Reshaping a nanobody against TusB

The target is the sulfurtransferase complex subunit TusB from Oceanospirillales: MTTLHLILASSASGIAALPELTAPGDAILLASDGCYLFPEIPDSVPCYVLSQDAAVRGLSYPQDVRLIQDEEWLNLTLSFDNQVSWL

The starting binder is a 125-residue nanobody: QVQLVESGGGSVQAGGSLRLSCAASGSISSIKTMGWFRQAPGKEREGVAALEVVIGQPYYADSVKGRFTVSLDNAKNTVYLQMNSLKPEDTALYYCAAAVRLLRYPLPAEDYDYWGQGTQVTVSA

Backbone model:
């Protein structure tokens, strides 16, 4: 069972449990203010970022971070068994 | 089960081009990541390129960036490796591999589930 973790939280405290709840085959998607939390994301699973949300916030990332558009977000979500939102 | 069959290998002079193909069959709907690997005699197998199937995100080893391009033909369930500006150091047995999950690091080999038999690429000076 695989989970897409949608990170919307505005602070690191909102995702403090993320490392314990992330399993092999999961992925993390940063959106909205969650785009600021990249430094807090576990390095054990792929990390995606909504490109537009990062752009409007003036954020950039290492080259191995996966920037995606809305279409790709929908396709990505459908490829997982679950989605969990972190507010 | 997934079967992977590589083709397109051969001999070419330095500066030349080749296109490798990897046709996937079997339970291919489970595949999340496709990778290309190579092994030269006396060396460890190394990741060359990879492609996340769902979103089309490519990855390249630094040694091949700008020269190699990975792509997918969904209608044929075939992944390609276009290799341009080939160098003698690209000489190796090239393998296709597939993983049934997204990988944090898609160039290391350890999490790939299925492997092809390999196709030889030889680049002469």
């Amino acid at each position: 069972m695989t989970t897409l973790h949608l990170i919307l939280a505005s602070s690191a405290s909102g995702i403090a449990a993320l490392p314990e709840l992330t399993a092999p085959g999961d992925a993390i998607l940063l959106a909205s203010d969650g785009c600021y939390l990249f430094p807090e994301i576990p390095d054990s699973v792929p990390c995606y970022v909504l490109s537009q949300d990062a752009a409007v916030r003036g954020l950039s990332y290492p080259q191995d971070v996966r920037l995606i558009q809305d279409e790709e977000w929908l396709n990505l979500t459908l490829s997982f068994d679950n989605q969990v939102s972190w507010l | 089960q997934v079967q992977l069959v590589e083709s397109g290998g051969g001999s070419v002079q330095a500066g030349g081009s080749l296109r490798l193909s990897c046709a996937a069959s079997g339970s291919i709907s489970s595949i999340k990541t496709m990778g290309w690997f190579r092994q030269a005699p006396g060396k460890e197998r190394e990741g060359v390129a990879a492609l996340e199937v769902v979103i089309g995100q490519p990855y390249y080893a630094d040694s091949v960036k700008g020269r190699f391009t990975v792509s997918l033909d969904n209608a044929k369930n075939t992944v390609y490796l276009q290799m341009n500006s080939l160098k003698p150091e690209d000489t190796a047995l090239y393998y296709c591999a597939a993983a049934v999950r997204l990988l944090r690091y898609p160039l290391p080999a350890e999490d790939y589930d299925y492997w092809g038999q390999g196709t030889q690429v030889t680049v002469s000076a």

The site on TusB spans strand residues Y48 and R66 to I68, helical residues E72, N75, L76 and S79, and loops carrying P24, G25, D43 to P46, Q63 and D64. Numbering runs sequentially along each chain, without an antibody scheme. All structures and binding outcomes here are computed, and none is measured. Each mutant is built on and compared with the template, the best nanobody so far.

Binder V54, in CDR2, rests on TusB's N75, while R104, in CDR3, lies along the target's D43 to P46 and forms salt bridges with D43 and D64. Is the nanobody predicted to attach better after V54A and R104K? No, less well. A54 only grazes the helix, and K104 keeps the D64 bridge but loses the one to D43. Thinner contact in both places may be responsible.

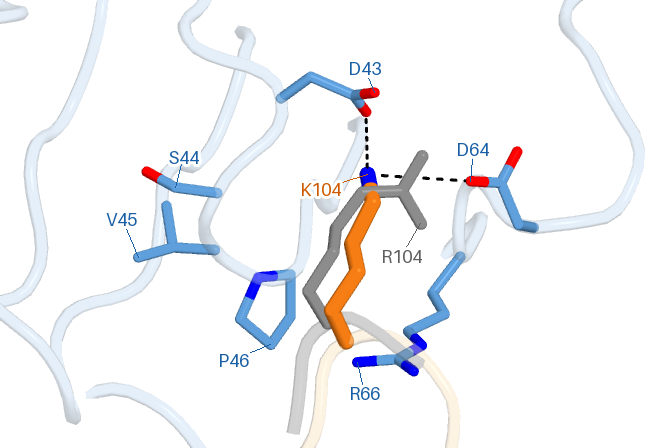
R104K beside TusB's D43 to P46, D64 and R66, with the old side chain gray, the new one orange and target residues blue. The close-ups each come from a single predicted structure, whose polar contacts are dashed; the discussion ignores those that don't recur across predictions.

In CDR3, L103 brushes the target's P46 and R66, and Y105 hydrogen-bonds to its D43. How should a mutant with L103V and Y105N rank in predicted binding? Below the template. V103 gains a backbone hydrogen bond to TusB's R66, but N105 finds no steady partner and binder R104 loses its D43 salt bridge. The loosened hold on D43 is a plausible cause.

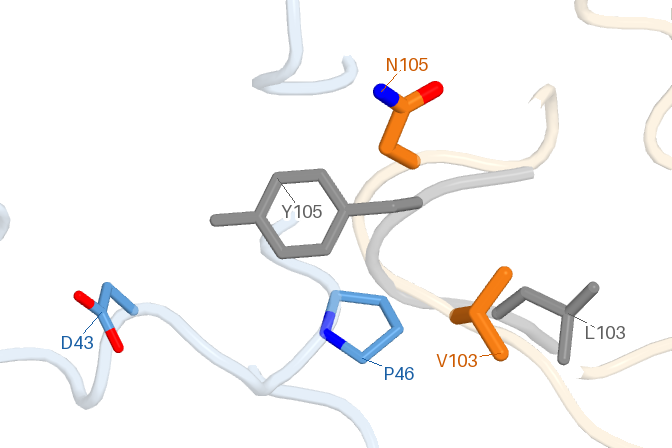
L103V and Y105N with TusB's D43 and P46.

Binder R104 and Y105 both hold the target's D43, and R104 also pairs with D64. Is modelled binding impaired by R104I with Y105N? Yes, and the mutant cannot be placed reliably on TusB. Isoleucine cannot form salt bridges, which may matter beside these acidic loops, though the two mutations cannot be separated.

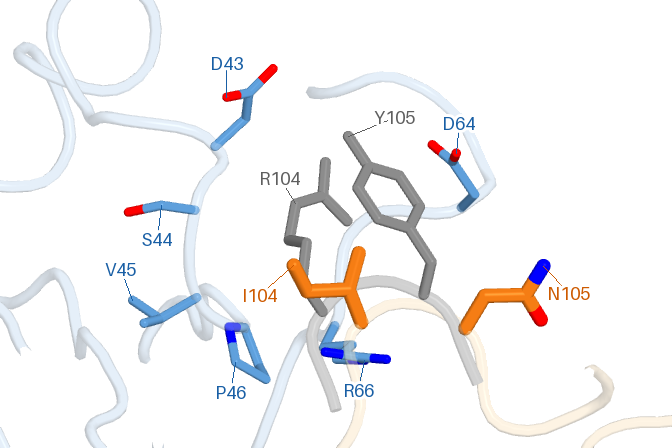
R104I and Y105N with TusB's D43 to P46, D64 and R66.

CDR3's L102 sits against TusB's Y48 and F80, and R104 spans its acidic loops. Would a mutant with L102V and R104K be expected to bind less well than the template? No, it would bind better, and it becomes the template. V102 contacts the target's P46 and F80, while K104 lies on D43, V45 and P46 and retains the D64 bridge. The smaller pair may seat CDR3 more comfortably.

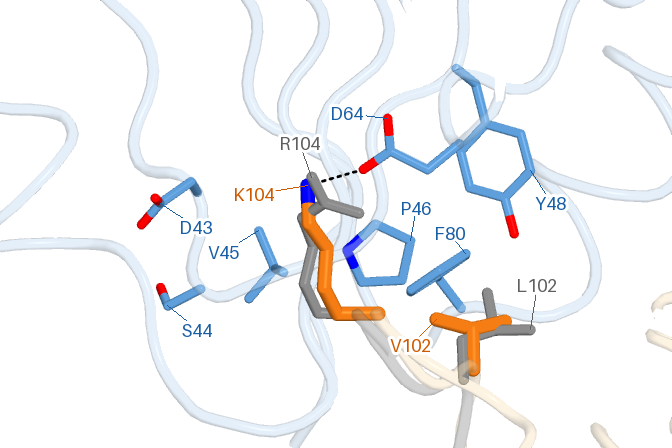
L102V and R104K with TusB's D43 to P46, Y48, D64 and F80.

Binder V102 now touches the target's P46 and F80, and L103 makes a backbone hydrogen bond to its R66. Is predicted complex formation favored or disfavored by V102L and L103Y? Strongly disfavored. L102 keeps only F80, Y103 hardly reaches P46, and the bond to R66 disappears. Binder K104 also leaves P46, suggesting that the loop has been pushed out of its seat.

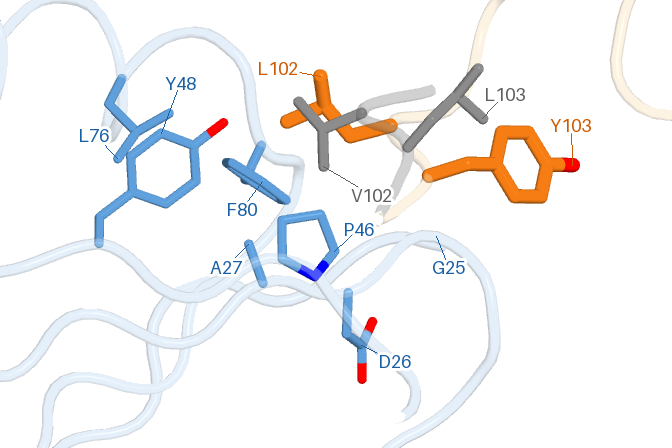
V102L and L103Y with TusB's G25 to A27, P46, Y48, L76 and F80.

CDR2's I55 nestles among TusB's Y48, R66, I68 and E72, whereas Y105 only skims its D64. Do I55W and Y105E raise predicted binding? They don't; they lower it sharply, leaving no trustworthy model of the complex. Tryptophan may be too bulky for the space isoleucine fills, and glutamate could be repelled by D64.

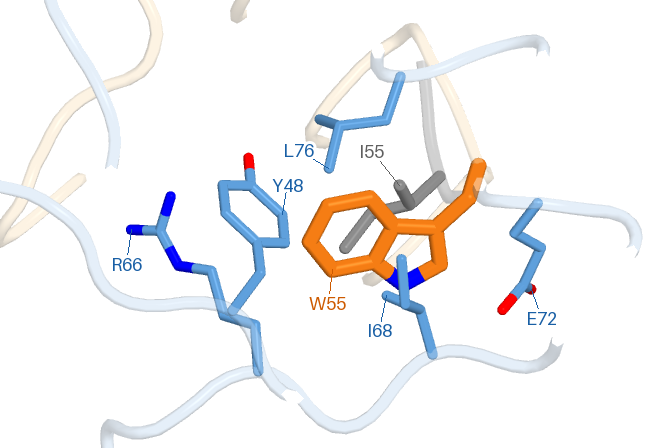
I55W with TusB's Y48, R66, I68, E72 and L76.

The backbone of binder L103 bonds to the target's R66, and K104 lies along the D43 loop while pairing with D64. After L103F and K104L, is attachment predicted to improve? No, it weakens. F103 preserves the backbone bond and L104 rests on TusB's S44 and V45, but the salt bridge is gone. Nonpolar contact probably substitutes poorly for charge here.

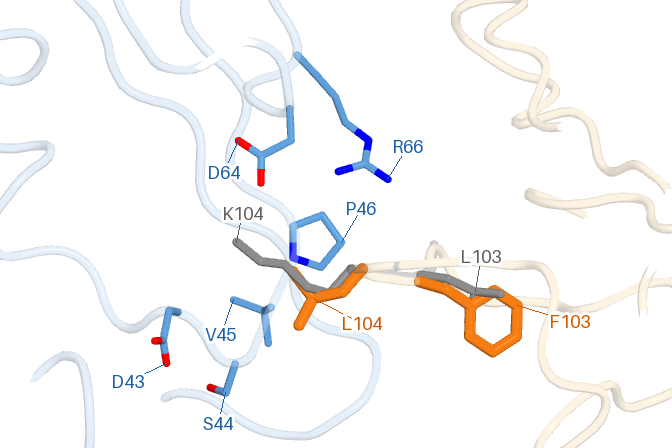
L103F and K104L with TusB's D43 to P46, D64 and R66.

K32, in CDR1, leans on TusB's S79, and L103 supplies its backbone bond to R66. Where do K32R and L103I put the mutant in computed binding? Far below the template. Its position on the target is too uncertain to read contacts from, so these chemically mild swaps have no clear explanation for their cost.

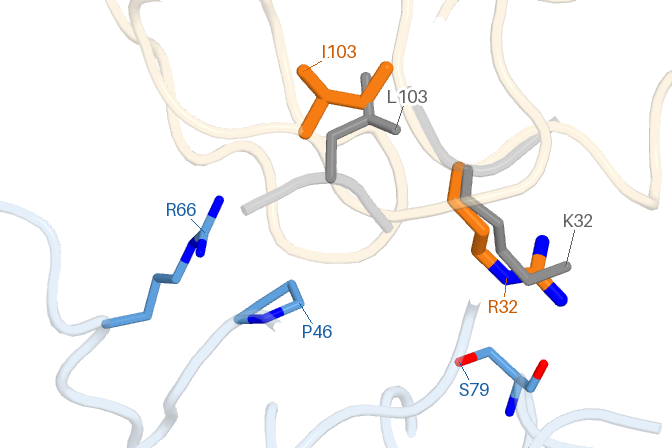
K32R and L103I, overlaid on the template's pose, with TusB's P46, R66 and S79.

CDR2's E52 hydrogen-bonds to the target's Y48 and pairs with its R66, while K104 pairs with its D64. Do E52V and K104Y impair predicted binding? Yes, severely, and no dependable binding arrangement emerges. Both mutations remove a charge that complements TusB, a likely reason, although their shares are unknown.

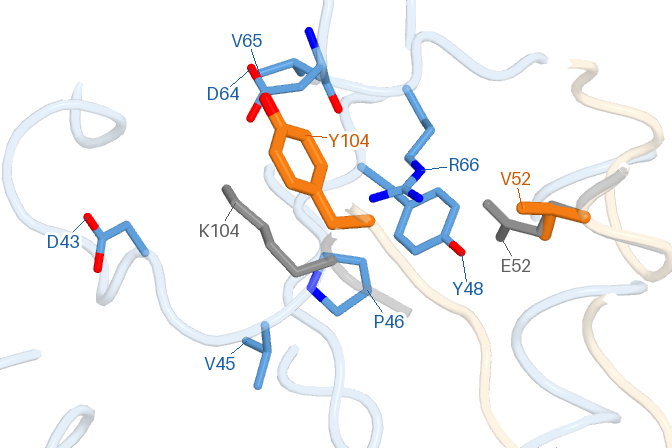
E52V and K104Y, overlaid on the template's pose, with TusB's D43, V45, P46, Y48 and D64 to R66.

Binder I55 fills the space between TusB's Y48, R66, I68 and E72, and L103 bonds to R66 through its backbone. Would I55S with L103F be expected to bind less well? Yes, much less well. F103 keeps that bond, but S55 reaches only R66. A small polar side chain probably leaves the nonpolar surfaces of Y48 and I68 uncovered.

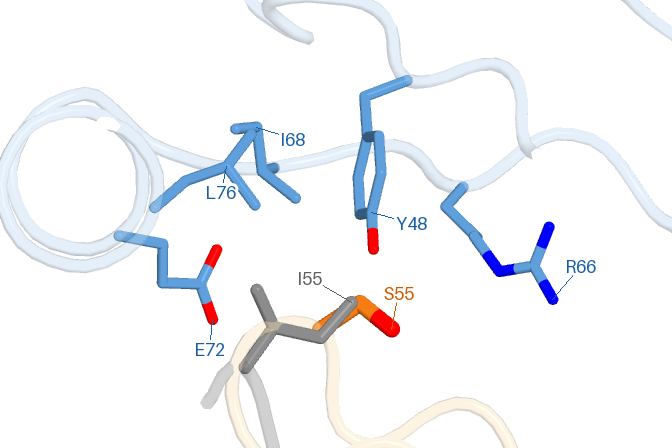
I55S with TusB's Y48, R66, I68, E72 and L76.

Binder V54 now presses on the target's helix at N75, L76 and S79. Does V54A alone favor or disfavor the modelled complex? It favors it, and the mutation is carried forward. A54 touches those residues only lightly, so added contact cannot explain the gain; perhaps valine crowds the helix in this template. This design differs from the weaker V54A and R104K mutant only by L102V, which points to a benefit from valine at 102 in this setting.

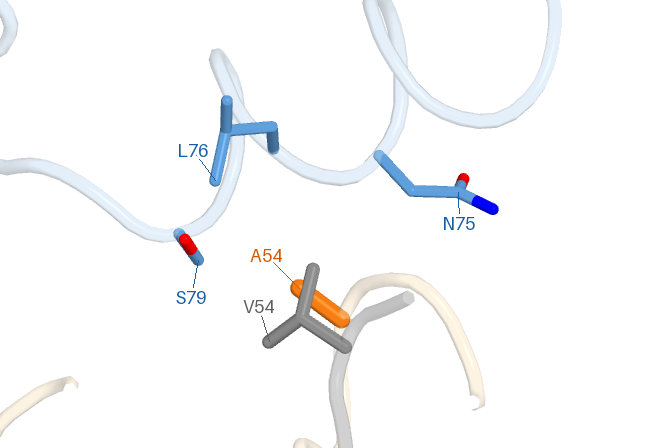
V54A with TusB's N75, L76 and S79.

CDR2's Y59 hydrogen-bonds to TusB's R66, as does the backbone of L103. Do Y59H and L103W raise predicted binding? They do, and both enter the template. H59 lies against R66, and W103 keeps the backbone bond while reaching the target's P24. Binder Q57 also gains contacts with R66 and the L67 backbone. Tryptophan's reach may help, though phenylalanine and tyrosine at 103 appear only in weaker mutants and Y59H could deserve the credit.

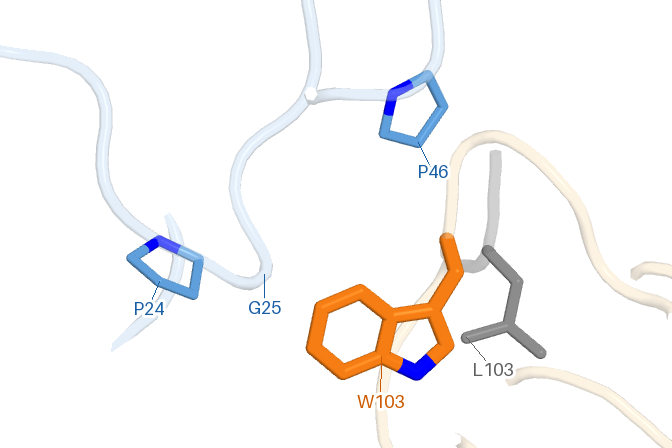
L103W with TusB's P24, G25 and P46.

Binder K32 touches the target's S79, and I55 contacts its Y48, R66, I68, E72 and L76. Is the nanobody predicted to attach better with K32S and I55L? No, far less well, and it has no well-defined placement. Leucine matches isoleucine in size, so branching may matter at 55, but shortening K32 could equally be responsible.

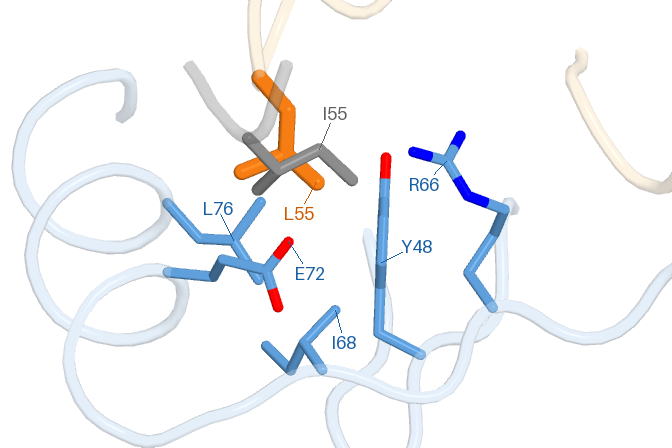
I55L with TusB's Y48, R66, I68, E72 and L76.

I55 sits between TusB's strands and helix, while K104 bonds to its D43 backbone and R66 and pairs with D64. How does a mutant with I55A and K104N rank in predicted binding? Far below the template. A55 retains only Y48. N104 hydrogen-bonds to the target's D43, V45 and R66 but has no salt bridge. Those bonds apparently cannot offset the lost packing and charge.

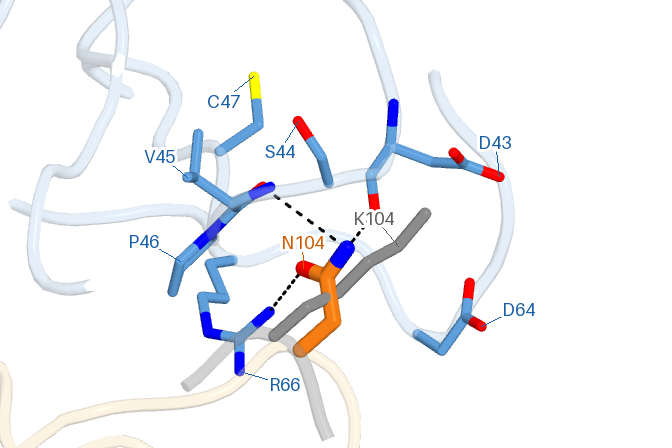
K104N with TusB's D43 to C47, D64 and R66.

CDR2's Q57 lies on the target's R66 and hydrogen-bonds to its L67 backbone, while CDR3's D111 has no lasting contact. Is modelled binding impaired by Q57M and D111N? Not at all; it is enhanced, and both mutations are kept. M57 stays on R66 without the hydrogen bond, N111 remains out of contact, and binder I55 shifts toward TusB's N75. Methionine may suit arginine's hydrocarbon stem, but the contacts do not clearly explain the gain.

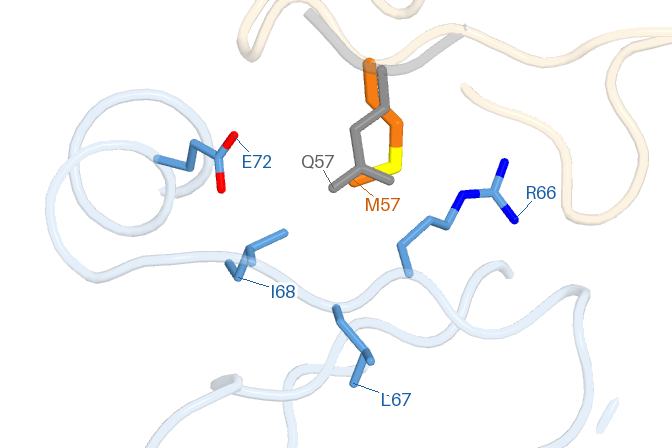
Q57M with TusB's R66 to I68 and E72.

CDR2's G56 makes no steady contact, and Y105 now rests on TusB's D64. Would G56D with Y105F be expected to bind less well? No, about as well, so the template stays. D56 finds no partner and F105 keeps the D64 contact. Binder K104 loses its salt bridge without evident cost, so that pairing may not be all that lysine provides.

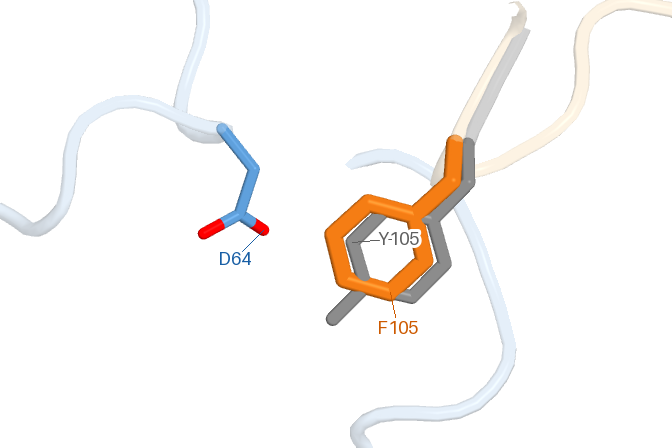
Y105F with TusB's D64.

CDR1's I28 has no regular target partner, while Y105 lies against the target's D64. Do I28V and Y105F favor or disfavor the predicted complex? Neither, and the template is unchanged. V28 stays out of contact and F105 again rests on D64, suggesting that tyrosine's hydroxyl is dispensable in this template.

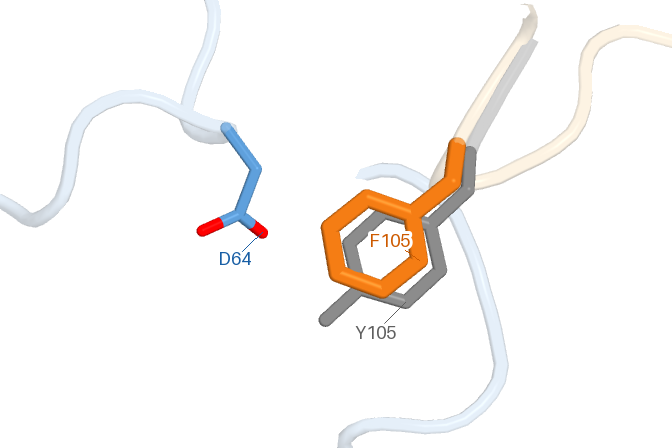
Y105F with TusB's D64.

Binder I55 contacts TusB's Y48, E72, N75 and L76, and M57 covers its R66. Do I55S and M57V raise predicted binding? They don't; they lower it. V57 still meets R66, but S55 makes only glancing contact with Y48, E72 and L76. Lost packing at 55 is the likelier cause.

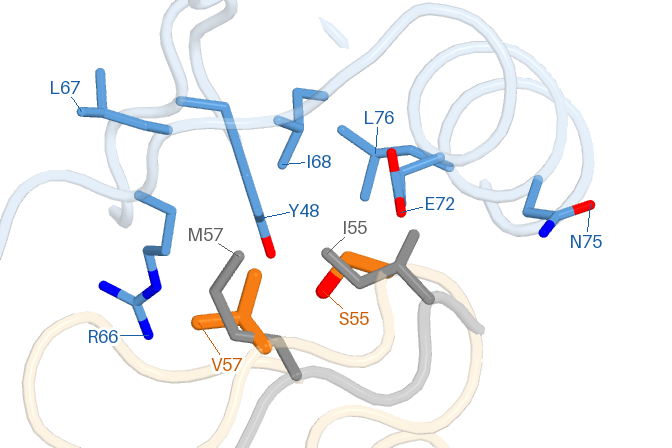
I55S and M57V with TusB's Y48, R66 to I68, E72, N75 and L76.

The best design carries V54A, Q57M, Y59H, L102V, L103W, R104K and D111N. It has a confidently modelled interface and is predicted to bind far better than the start. Its sequence is: QVQLVESGGGSVQAGGSLRLSCAASGSISSIKTMGWFRQAPGKEREGVAALEVAIGMPHYADSVKGRFTVSLDNAKNTVYLQMNSLKPEDTALYYCAAAVRVWKYPLPAENYDYWGQGTQVTVSA

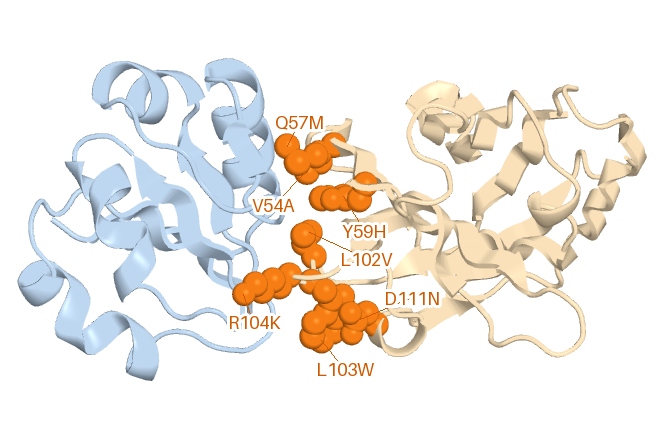
The final complex, with TusB pale blue, the nanobody pale orange and side chains that differ from the start as orange spheres.

What, then, does TusB want from a binder? In CDR2, the predictions favor isoleucine at 55 against the target's Y48 and helix, with a small alanine beside it at 54. They also favor surrounding the target's R66, with binder E52 supplying the opposite charge and M57 and H59 lying against it. In CDR1, K32 bonds to the backbone of TusB's S79.

In CDR3, the favored arrangement has R101 on the target's P24 and G25, a compact valine at 102 on P46, and backbone bonds from W103 and K104 to R66. Position 104 appears to want a long, positive side chain between the target's D43 and D64, and 105 an aromatic ring, either tyrosine or phenylalanine.

The predictions argue against replacing I55 or K32, removing the charge at 52 or 104, and putting asparagine or glutamate at 105. These cautions all come from paired mutations, so they are inferences about the individual residues. Context matters too, since V54A and R104K together lower predicted binding in the starting nanobody, yet both belong to the best design alongside L102V.